# An antibody Fv against a Planctomycetia thioredoxin

A glutamine on one of the target's strands sits among the antibody's heavy-chain loops, where its amide can both give and accept hydrogen bonds. The target is a thioredoxin from Planctomycetia, and the site extends from this glutamine along the strand to the C-terminal helix.

Target sequence: MTRGPGTCPASLPRSASVESVPLSSSPANTQPTEADSGPALVYADDSNFDEVVLQAKGPVLVDFYADWCGPCQQLAPVLERVSQDLTEGRIVKVNVDQNPQLAARYNIQALPTLLVFVDGQVVQKAMGMQSEQEIRSLLQ

Starting Fv: VH: EVQLQQSGPELVKPGASVKISCKASGYTFTDHAMNWVKQSHGKNLEWIGLITTNKGSTRYNQKFKGKATLTVDKSSRTAYMELLSLTSEDSAVYYCARLGSVGSAMAVWGAGTTVTVSS VL: DIQMTQTTSSLSASLGDRVTISCRASQDISNELHWYQQKPDGTVNLLIFYADELQSGVPSRFSGSGSGTDYSLTISNLEQEDIATYFCQQNFFFPWTFGGGTKLEIK

Predicted complex (target, then binder):
Amino acid sequence: MTRGPGTCPASLPRSASVESVPLSSSPANTQPTEADSGPALVYADDSNFDEVVLQAKGPVLVDFYADWCGPCQQLAPVLERVSQDLTEGRIVKVNVDQNPQLAARYNIQALPTLLVFVDGQVVQKAMGMQSEQEIRSLLQ
Amino acid sequence: EVQLQQSGPELVKPGASVKISCKASGYTFTDHAMNWVKQSHGKNLEWIGLITTNKGSTRYNQKFKGKATLTVDKSSRTAYMELLSLTSEDSAVYYCARLGSVGSAMAVWGAGTTVTVSS
Amino acid sequence: DIQMTQTTSSLSASLGDRVTISCRASQDISNELHWYQQKPDGTVNLLIFYADELQSGVPSRFSGSGSGTDYSLTISNLEQEDIATYFCQQNFFFPWTFGGGTKLEIK
Repeated sequence: MTRGPGTCPASLPRSASVESVPLSSSPANTQPTEADSGPALVYADDSNFDEVVLQAKGPVLVDFYADWCGPCQQLAPVLERVSQDLTEGRIVKVNVDQNPQLAARYNIQALPTLLVFVDGQVVQKAMGMQSEQEIRSLLQ
Repeated sequence: EVQLQQSGPELVKPGASVKISCKASGYTFTDHAMNWVKQSHGKNLEWIGLITTNKGSTRYNQKFKGKATLTVDKSSRTAYMELLSLTSEDSAVYYCARLGSVGSAMAVWGAGTTVTVSS
Repeated sequence: DIQMTQTTSSLSASLGDRVTISCRASQDISNELHWYQQKPDGTVNLLIFYADELQSGVPSRFSGSGSGTDYSLTISNLEQEDIATYFCQQNFFFPWTFGGGTKLEIK
């Protein structure tokens, strides 16, 4: 086990060959800007991070993840479930492989890492798998 | 040289209020939230809450809601804590503390402000 | 609330000794555990964050370890300036909470 329950290193160790190619998991990653997607869960990259995280009203929980990270995959449905009934705040997901500059900016060293932003300032951090109750507590 | 300079000691009567200050220097004040911590009897530390320094949003320890009010003044780079309806149980040293790296720990502390509630 | 317990309230040791201070959380805190040093004059310094990461400027004789609910701060080669009270703190869930402190004296 790595440090903390259910974490991966922030980048895949470049040791020997991994014989299997990670399955690409998000071919239909539509931007959640329309009324039929939950406005409480958004994907971010370098181009929209300021708008959806730093300038957002209310608390923002940012999940830094990678597709090859098992605990990240386990966390995803929990985050989606929480997002469905948020009355305030937002959940934002950032893929660290696609956004290495954001991961470096926030010194992400383990996955998943959850950062809580309020008024564009980080006020709390949690690492590894989190229960639904723990995630709701971070957003309070 | 990041520094947090706190206001001096306060001697106050029960039932009064007090407002203590924490002036920041050596960094961009509006980039880091400010925390407040109570130390009772020179030993027990309790987190009071935090305030974002750009817009003043607060999170409080439930124990201190109604007791403490956190504010900031960006133009003077100063955070404030007001304690209301003082009792002898509010006698303590109060620290301001800024988070260091991204959301990790309280890396910079003020020297503390002693509040003594006495008749 | 998550309770943080430092069962040893005071310790006495000699210069050059290796000292270990323990901290236990009432639940798994995923290494969201920090160590602070409070000098006798009240000055508070961060020593270790995330259980085992050394804060910049802190001497390498300080180290942290542990996981889950059990964490330790180790001071090797004890020096006179290490006279202080040491607190652990979790920031896994609000409210953030501190251990009761371990006072270290050099005999």

All structures and binding effects described here come from computation rather than measurement. HC and LC mark the antibody's heavy and light chains, each numbered sequentially, and residues with neither label belong to the target. Each variant is compared with the parent, the best design up to that point.

## CDR-H2 at the target glutamine

HC T53I, in CDR-H2, gives a large predicted loss. The parent's threonine hydrogen-bonds to target Q121 through both backbone and side chain. Isoleucine keeps the branched shape but is larger and has no hydroxyl, which probably suits this polar spot poorly. The variant has no reliable pose, so its contacts cannot be read.

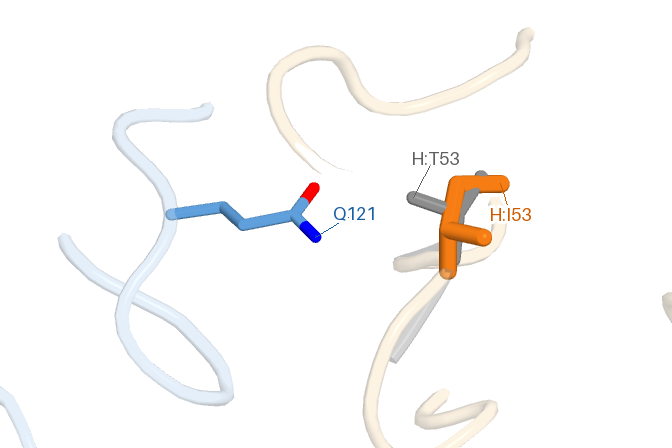
HC T53I beside target Q121, with the old side chain in gray, the new one in orange and target residues in blue. The close-ups each come from a single predicted structure, whose polar contacts are dashed; the text counts only contacts that most of the models share.

## The light chain along the strand

With LC E32Q, in CDR-L1, predicted binding is improved. The glutamate hydrogen-bonds to the backbone of target M127, whereas the glutamine bonds to that of K125. A neutral amide may suit exposed backbone because it can donate as well as accept, with no charge to bury. LC F92 also gains packing on L138, while HC N54 loses a hydrogen bond to Q121. This variant becomes the parent.

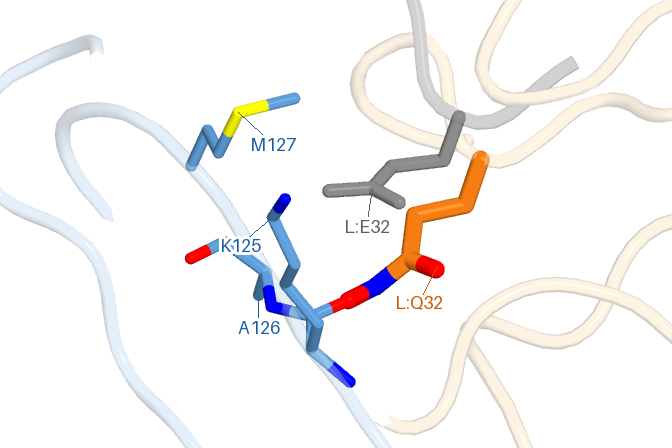
LC E32Q near target K125, A126 and M127.

LC E53Y, in CDR-L2, reduces predicted binding. The glutamate, salt-bridged to target R3 at the start, only grazes it in the current parent. Tyrosine hydrogen-bonds to R3 and packs against R3, Q109 and M127, and HC V102 gains a backbone bond to K125. The added contacts do not explain the loss, a reminder that touching more of the target need not help.

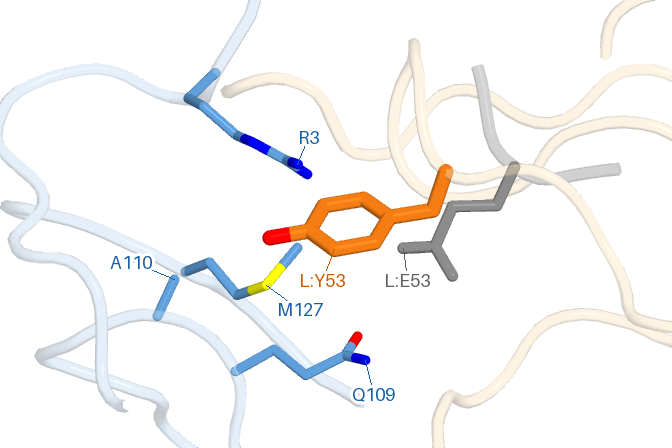
LC E53Y with target R3, Q109, A110 and M127.

## CDR-H3 and the target tyrosine

HC V102I leaves predicted binding essentially unchanged. Both side chains pack from CDR-H3 against Y106, on a target helix. The extra carbon seems to fit without finding anything new to do, and the parent keeps valine.

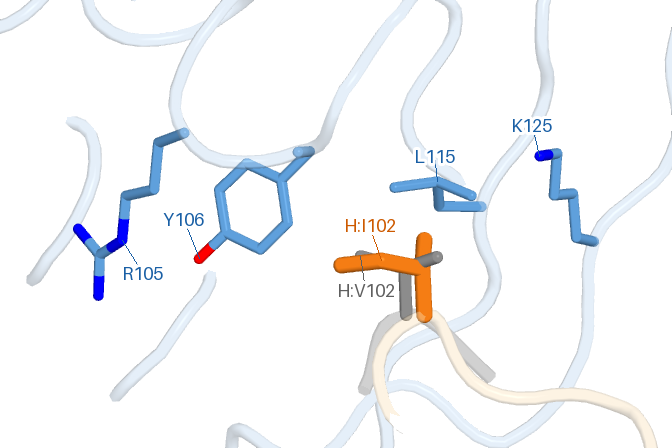
HC V102I among target R105, Y106, L115 and K125.

## CDR-L1 and CDR-L2

Together, LC S30N, Q32Y and D52S bring a large predicted loss. In the parent, LC S30 brushes target Q130, LC Q32 bonds to the K125 backbone, and LC D52 forms a salt bridge with R3. Replacing the amide with a bulky ring or removing the charge could each be costly, but no dependable pose emerges and the mutations cannot be judged separately.

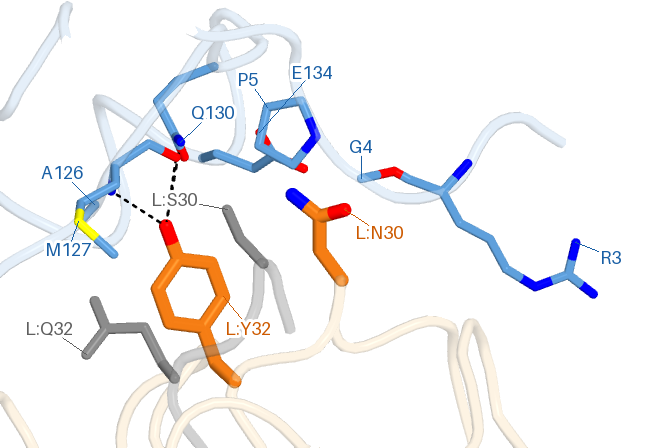
LC Q32Y and S30N near target R3, M127, Q130 and E134.

## CDR-H2 around the target aspartate and glutamine

Predicted binding is about the same with HC S57T. Serine hydrogen-bonds to target D119 through both backbone and side chain. Threonine keeps the side-chain bond, loses the backbone one and adds packing on V118. The retained hydroxyl may be why the exchange is roughly even. Serine stays.

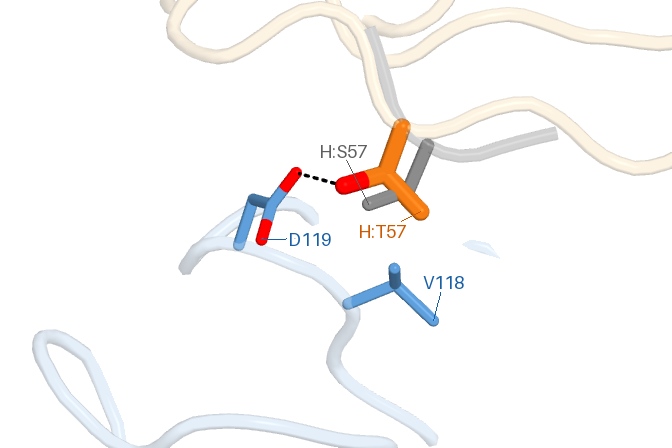
HC S57T next to target V118 and D119.

HC T53Q produces a predicted loss. The threonine's hydrogen bonds to target Q121 give way to only a glancing contact. HC H32 and HC N54 gain bonds to Q121, though HC N54 stops packing on D119. Polarity alone seems insufficient here, perhaps because glutamine holds its polar group too far from the backbone.

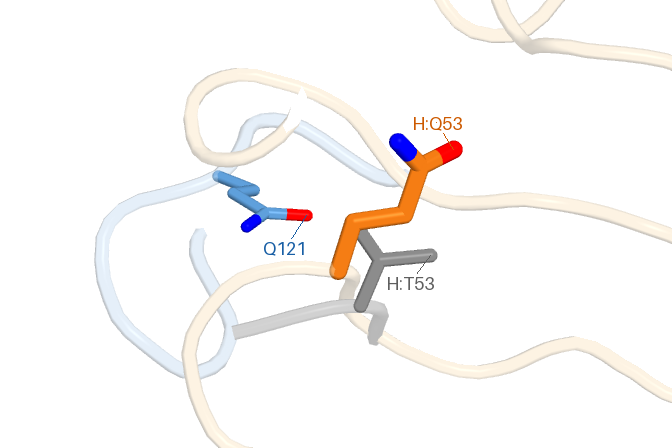
HC T53Q beside target Q121.

At the neighbouring position, HC N54D also lowers predicted binding. Asparagine bonds to the backbone of target D119 and packs on D119 and Q121, while aspartate hardly reaches either. The shapes are nearly identical, so the likely causes are the lost amide donor and a new negative charge beside the acidic D119.

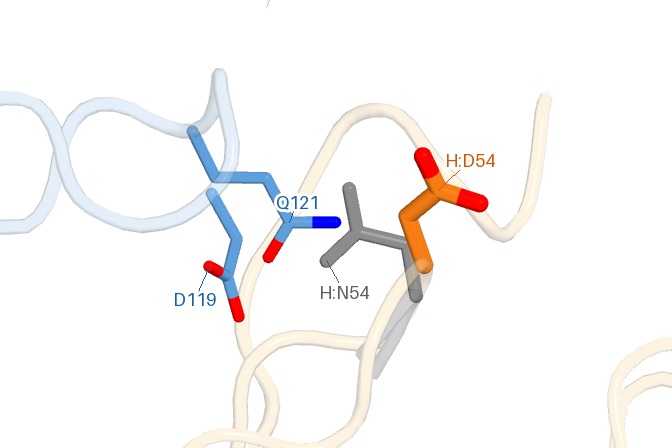
HC N54D with target D119 and Q121.

## Both chains along the strand

The combination of HC V102G, HC G103I and LC Q32I yields a predicted loss. In CDR-H3, glycine at HC 102 gives up the packing on target Y106. Isoleucine at HC 103 finds no lasting contact, where glycine lay lightly against V122 and K125. LC I32 packs on A126 and M127 but loses the bond to the K125 backbone. The new packing apparently fails to repay these losses, though no single mutation can be blamed.

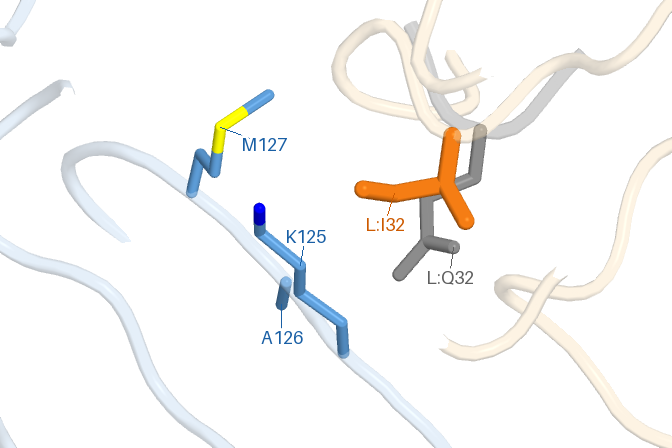
LC Q32I near target K125, A126 and M127.

## The C-terminal end of the target

For HC R59V with LC S30Y and F94I, predicted binding is sharply reduced. Valine removes the arginine's hydrogen bond from CDR-H2 to the backbone of target Q140. In CDR-L3, isoleucine loses the phenylalanine's faint contacts with Q124 and Q140. LC Y30, replacing a serine that skims Q130, packs on E134 and hydrogen-bonds to it. Elsewhere, LC D52 gains a bond to T2 and HC L99 comes off V123. The lost anchors may outweigh the additions, but the individual effects are unresolved.

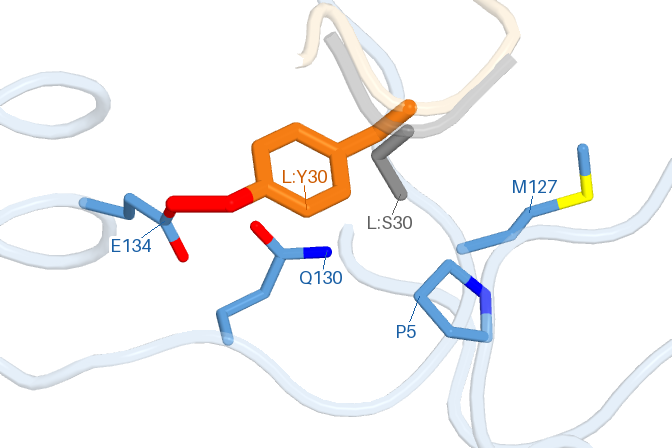
LC S30Y with target P5, M127, Q130 and E134.

## CDR-L2 and the target lysine

LC Y50D gives a predicted gain. Tyrosine packs on target K125 and M127, while aspartate keeps the M127 packing and forms a salt bridge with K125. LC Q32 also gains packing on K125, and LC F94 on Q124. Pairing the lysine's charge plausibly accounts for the improvement, and this variant is the new parent.

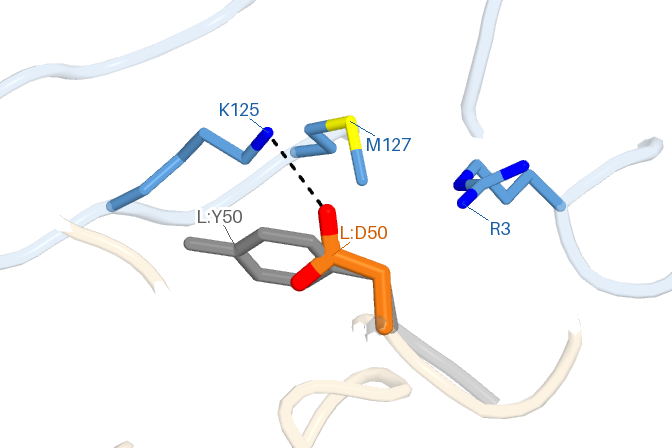
LC Y50D facing target R3, K125 and M127.

Combining HC T30H and D31H with LC D50F results in a predicted loss. The CDR-H1 mutations change little: HC 30 keeps its backbone bond to target Q121, and HC 31 remains at the edge of contact with it. Phenylalanine packs on K125 and M127 but cannot form the salt bridge, and LC Q32 loses its packing on K125. The missing polar partner for the lysine is a reasonable suspect, although the histidines may contribute.

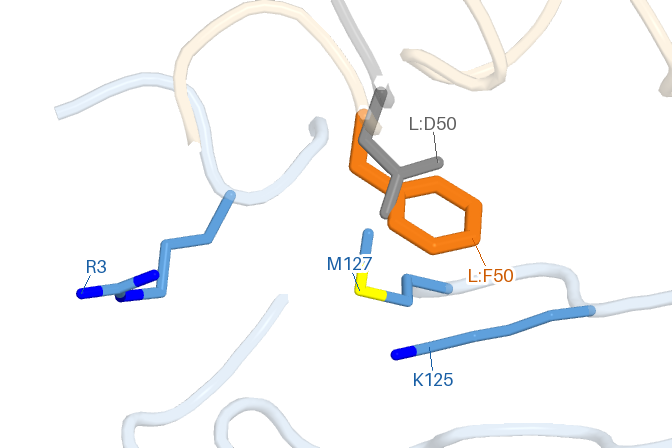
LC D50F facing target R3, K125 and M127.

## CDR-L3 and the C-terminal helix

LC F94E makes little difference to predicted binding. Phenylalanine packs on target Q124, which glutamate only brushes. HC R59 shifts its bond from the Q140 backbone to that of L138, LC S30 loses a bond to Q130, and LC Q32 loses packing on K125. Tolerance of so different a side chain suggests that the ring contributes little in this parent, which is retained.

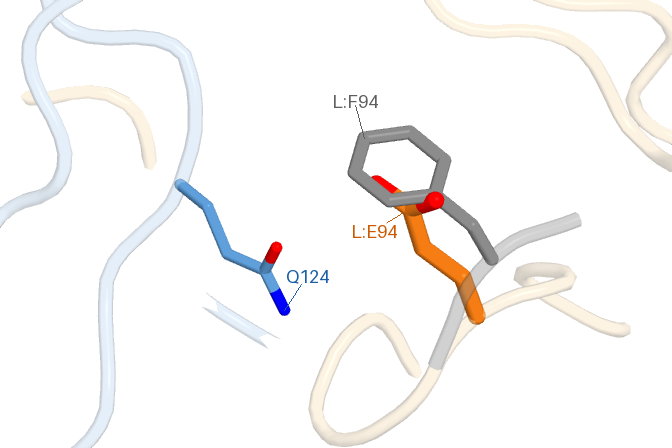
LC F94E beside target Q124.

With LC D50Y, F92S and F93L together, predicted binding is improved. The restored tyrosine gives up the salt bridge but packs on target K125 and M127 and now bonds to the K125 backbone. LC F92 has a backbone bond to Q124 and packs on A126, Q130, E134 and L138; serine exchanges these for a hydrogen bond to E134. At LC 93, leucine packs on Q133 and E134, where phenylalanine rests on S137.

The neighbours adjust too. LC S30 bonds to E134 instead of Q130, LC Q32 trades packing on K125 for a bond to the M127 backbone, and LC F94 trades packing on Q124 for a backbone bond to S137. Smaller side chains may let CDR-L3 settle against the polar face of the helix, but the credit belongs to the set. All three mutations are carried forward.

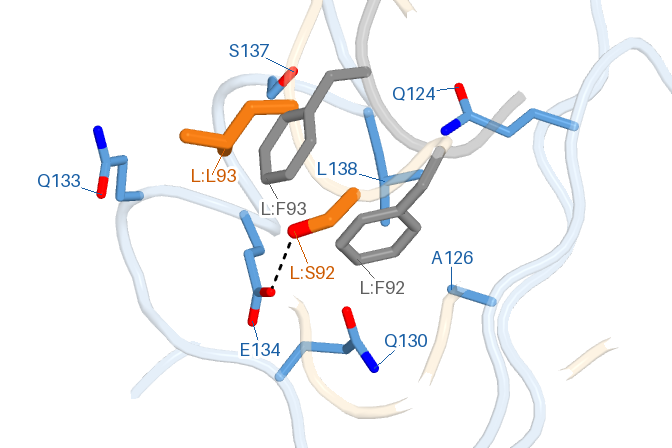
LC F92S and F93L near target Q124, Q130, Q133, E134, S137 and L138.

## The two ends of the CDR-H2 contact

HC R59W leads to a predicted loss. Arginine hydrogen-bonds to the backbone of target Q140, whereas tryptophan packs on V118 and Q140 without that bond. As with the valine variant, the result is consistent with a need for a long, flexible donor at the target's C-terminus.

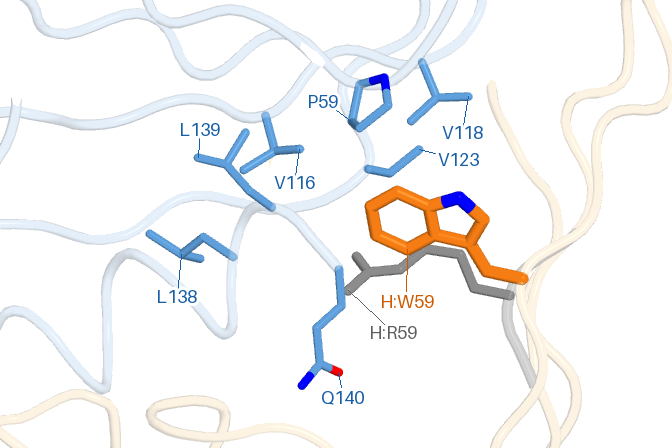
HC R59W near target V118, V123, L138 and Q140.

Predicted binding is greatly reduced by HC T53L. Leucine keeps the backbone bond to target Q121 but lacks threonine's side-chain bond. HC T30 and HC A33 also lose their bonds to Q121, and HC V102 leaves Y106. A new backbone bond from HC V102 to K125 and packing of LC E53 on R3 do not compensate. Taken with isoleucine and glutamine, this suggests that a compact hydroxyl-bearing residue helps organize the surrounding contacts.

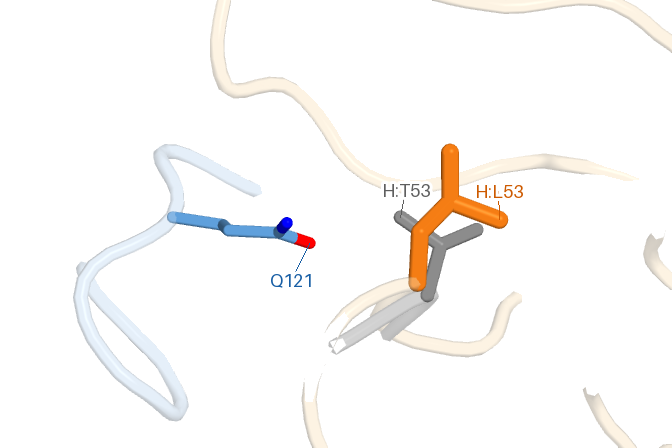
HC T53L beside target Q121.

## The whole interface

The best design is the variant made with LC D50Y, F92S and F93L. Because LC 50 has returned to tyrosine, it differs from the start only by LC E32Q, F92S and F93L. It shows a large predicted gain over the start, and its interface is modelled with confidence.

Final Fv: VH: EVQLQQSGPELVKPGASVKISCKASGYTFTDHAMNWVKQSHGKNLEWIGLITTNKGSTRYNQKFKGKATLTVDKSSRTAYMELLSLTSEDSAVYYCARLGSVGSAMAVWGAGTTVTVSS VL: DIQMTQTTSSLSASLGDRVTISCRASQDISNQLHWYQQKPDGTVNLLIFYADELQSGVPSRFSGSGSGTDYSLTISNLEQEDIATYFCQQNSLFPWTFGGGTKLEIK

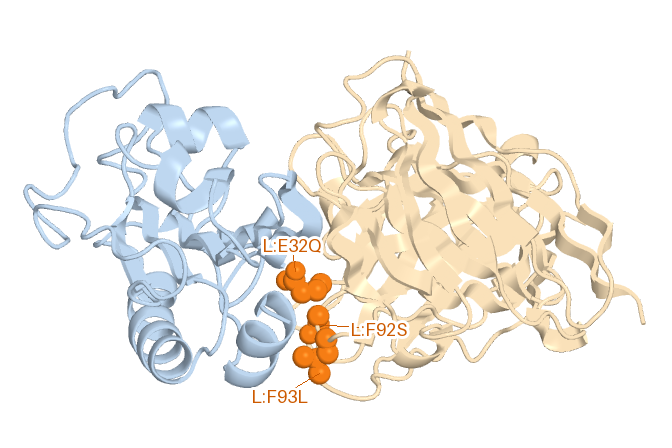
The final complex, with the target in pale blue, the binder in pale orange and side chains that differ from the start as orange spheres.

## What this target wants from a binder

Around target Q121 and D119, the predictions favor small, neutral hydrogen-bonding side chains: threonine at HC 53, asparagine at HC 54, and serine or threonine at HC 57. They favor arginine at HC 59 for the C-terminal backbone, and accept valine or isoleucine at HC 102 against Y106.

Along target K125 to M127, they favor glutamine at LC 32 and a residue at LC 50 that can make a polar contact with K125. Aspartate does better there as a single mutation, while tyrosine serves alongside LC S92 and L93, which meet the helix at E134 and Q133.

The predictions argue against larger or hydrophobic residues at HC 53, an acid at HC 54, and aromatic replacements that add packing at HC 59 or LC 53. On this largely polar site, they tend to favor well-placed hydrogen bonds over extra bulk.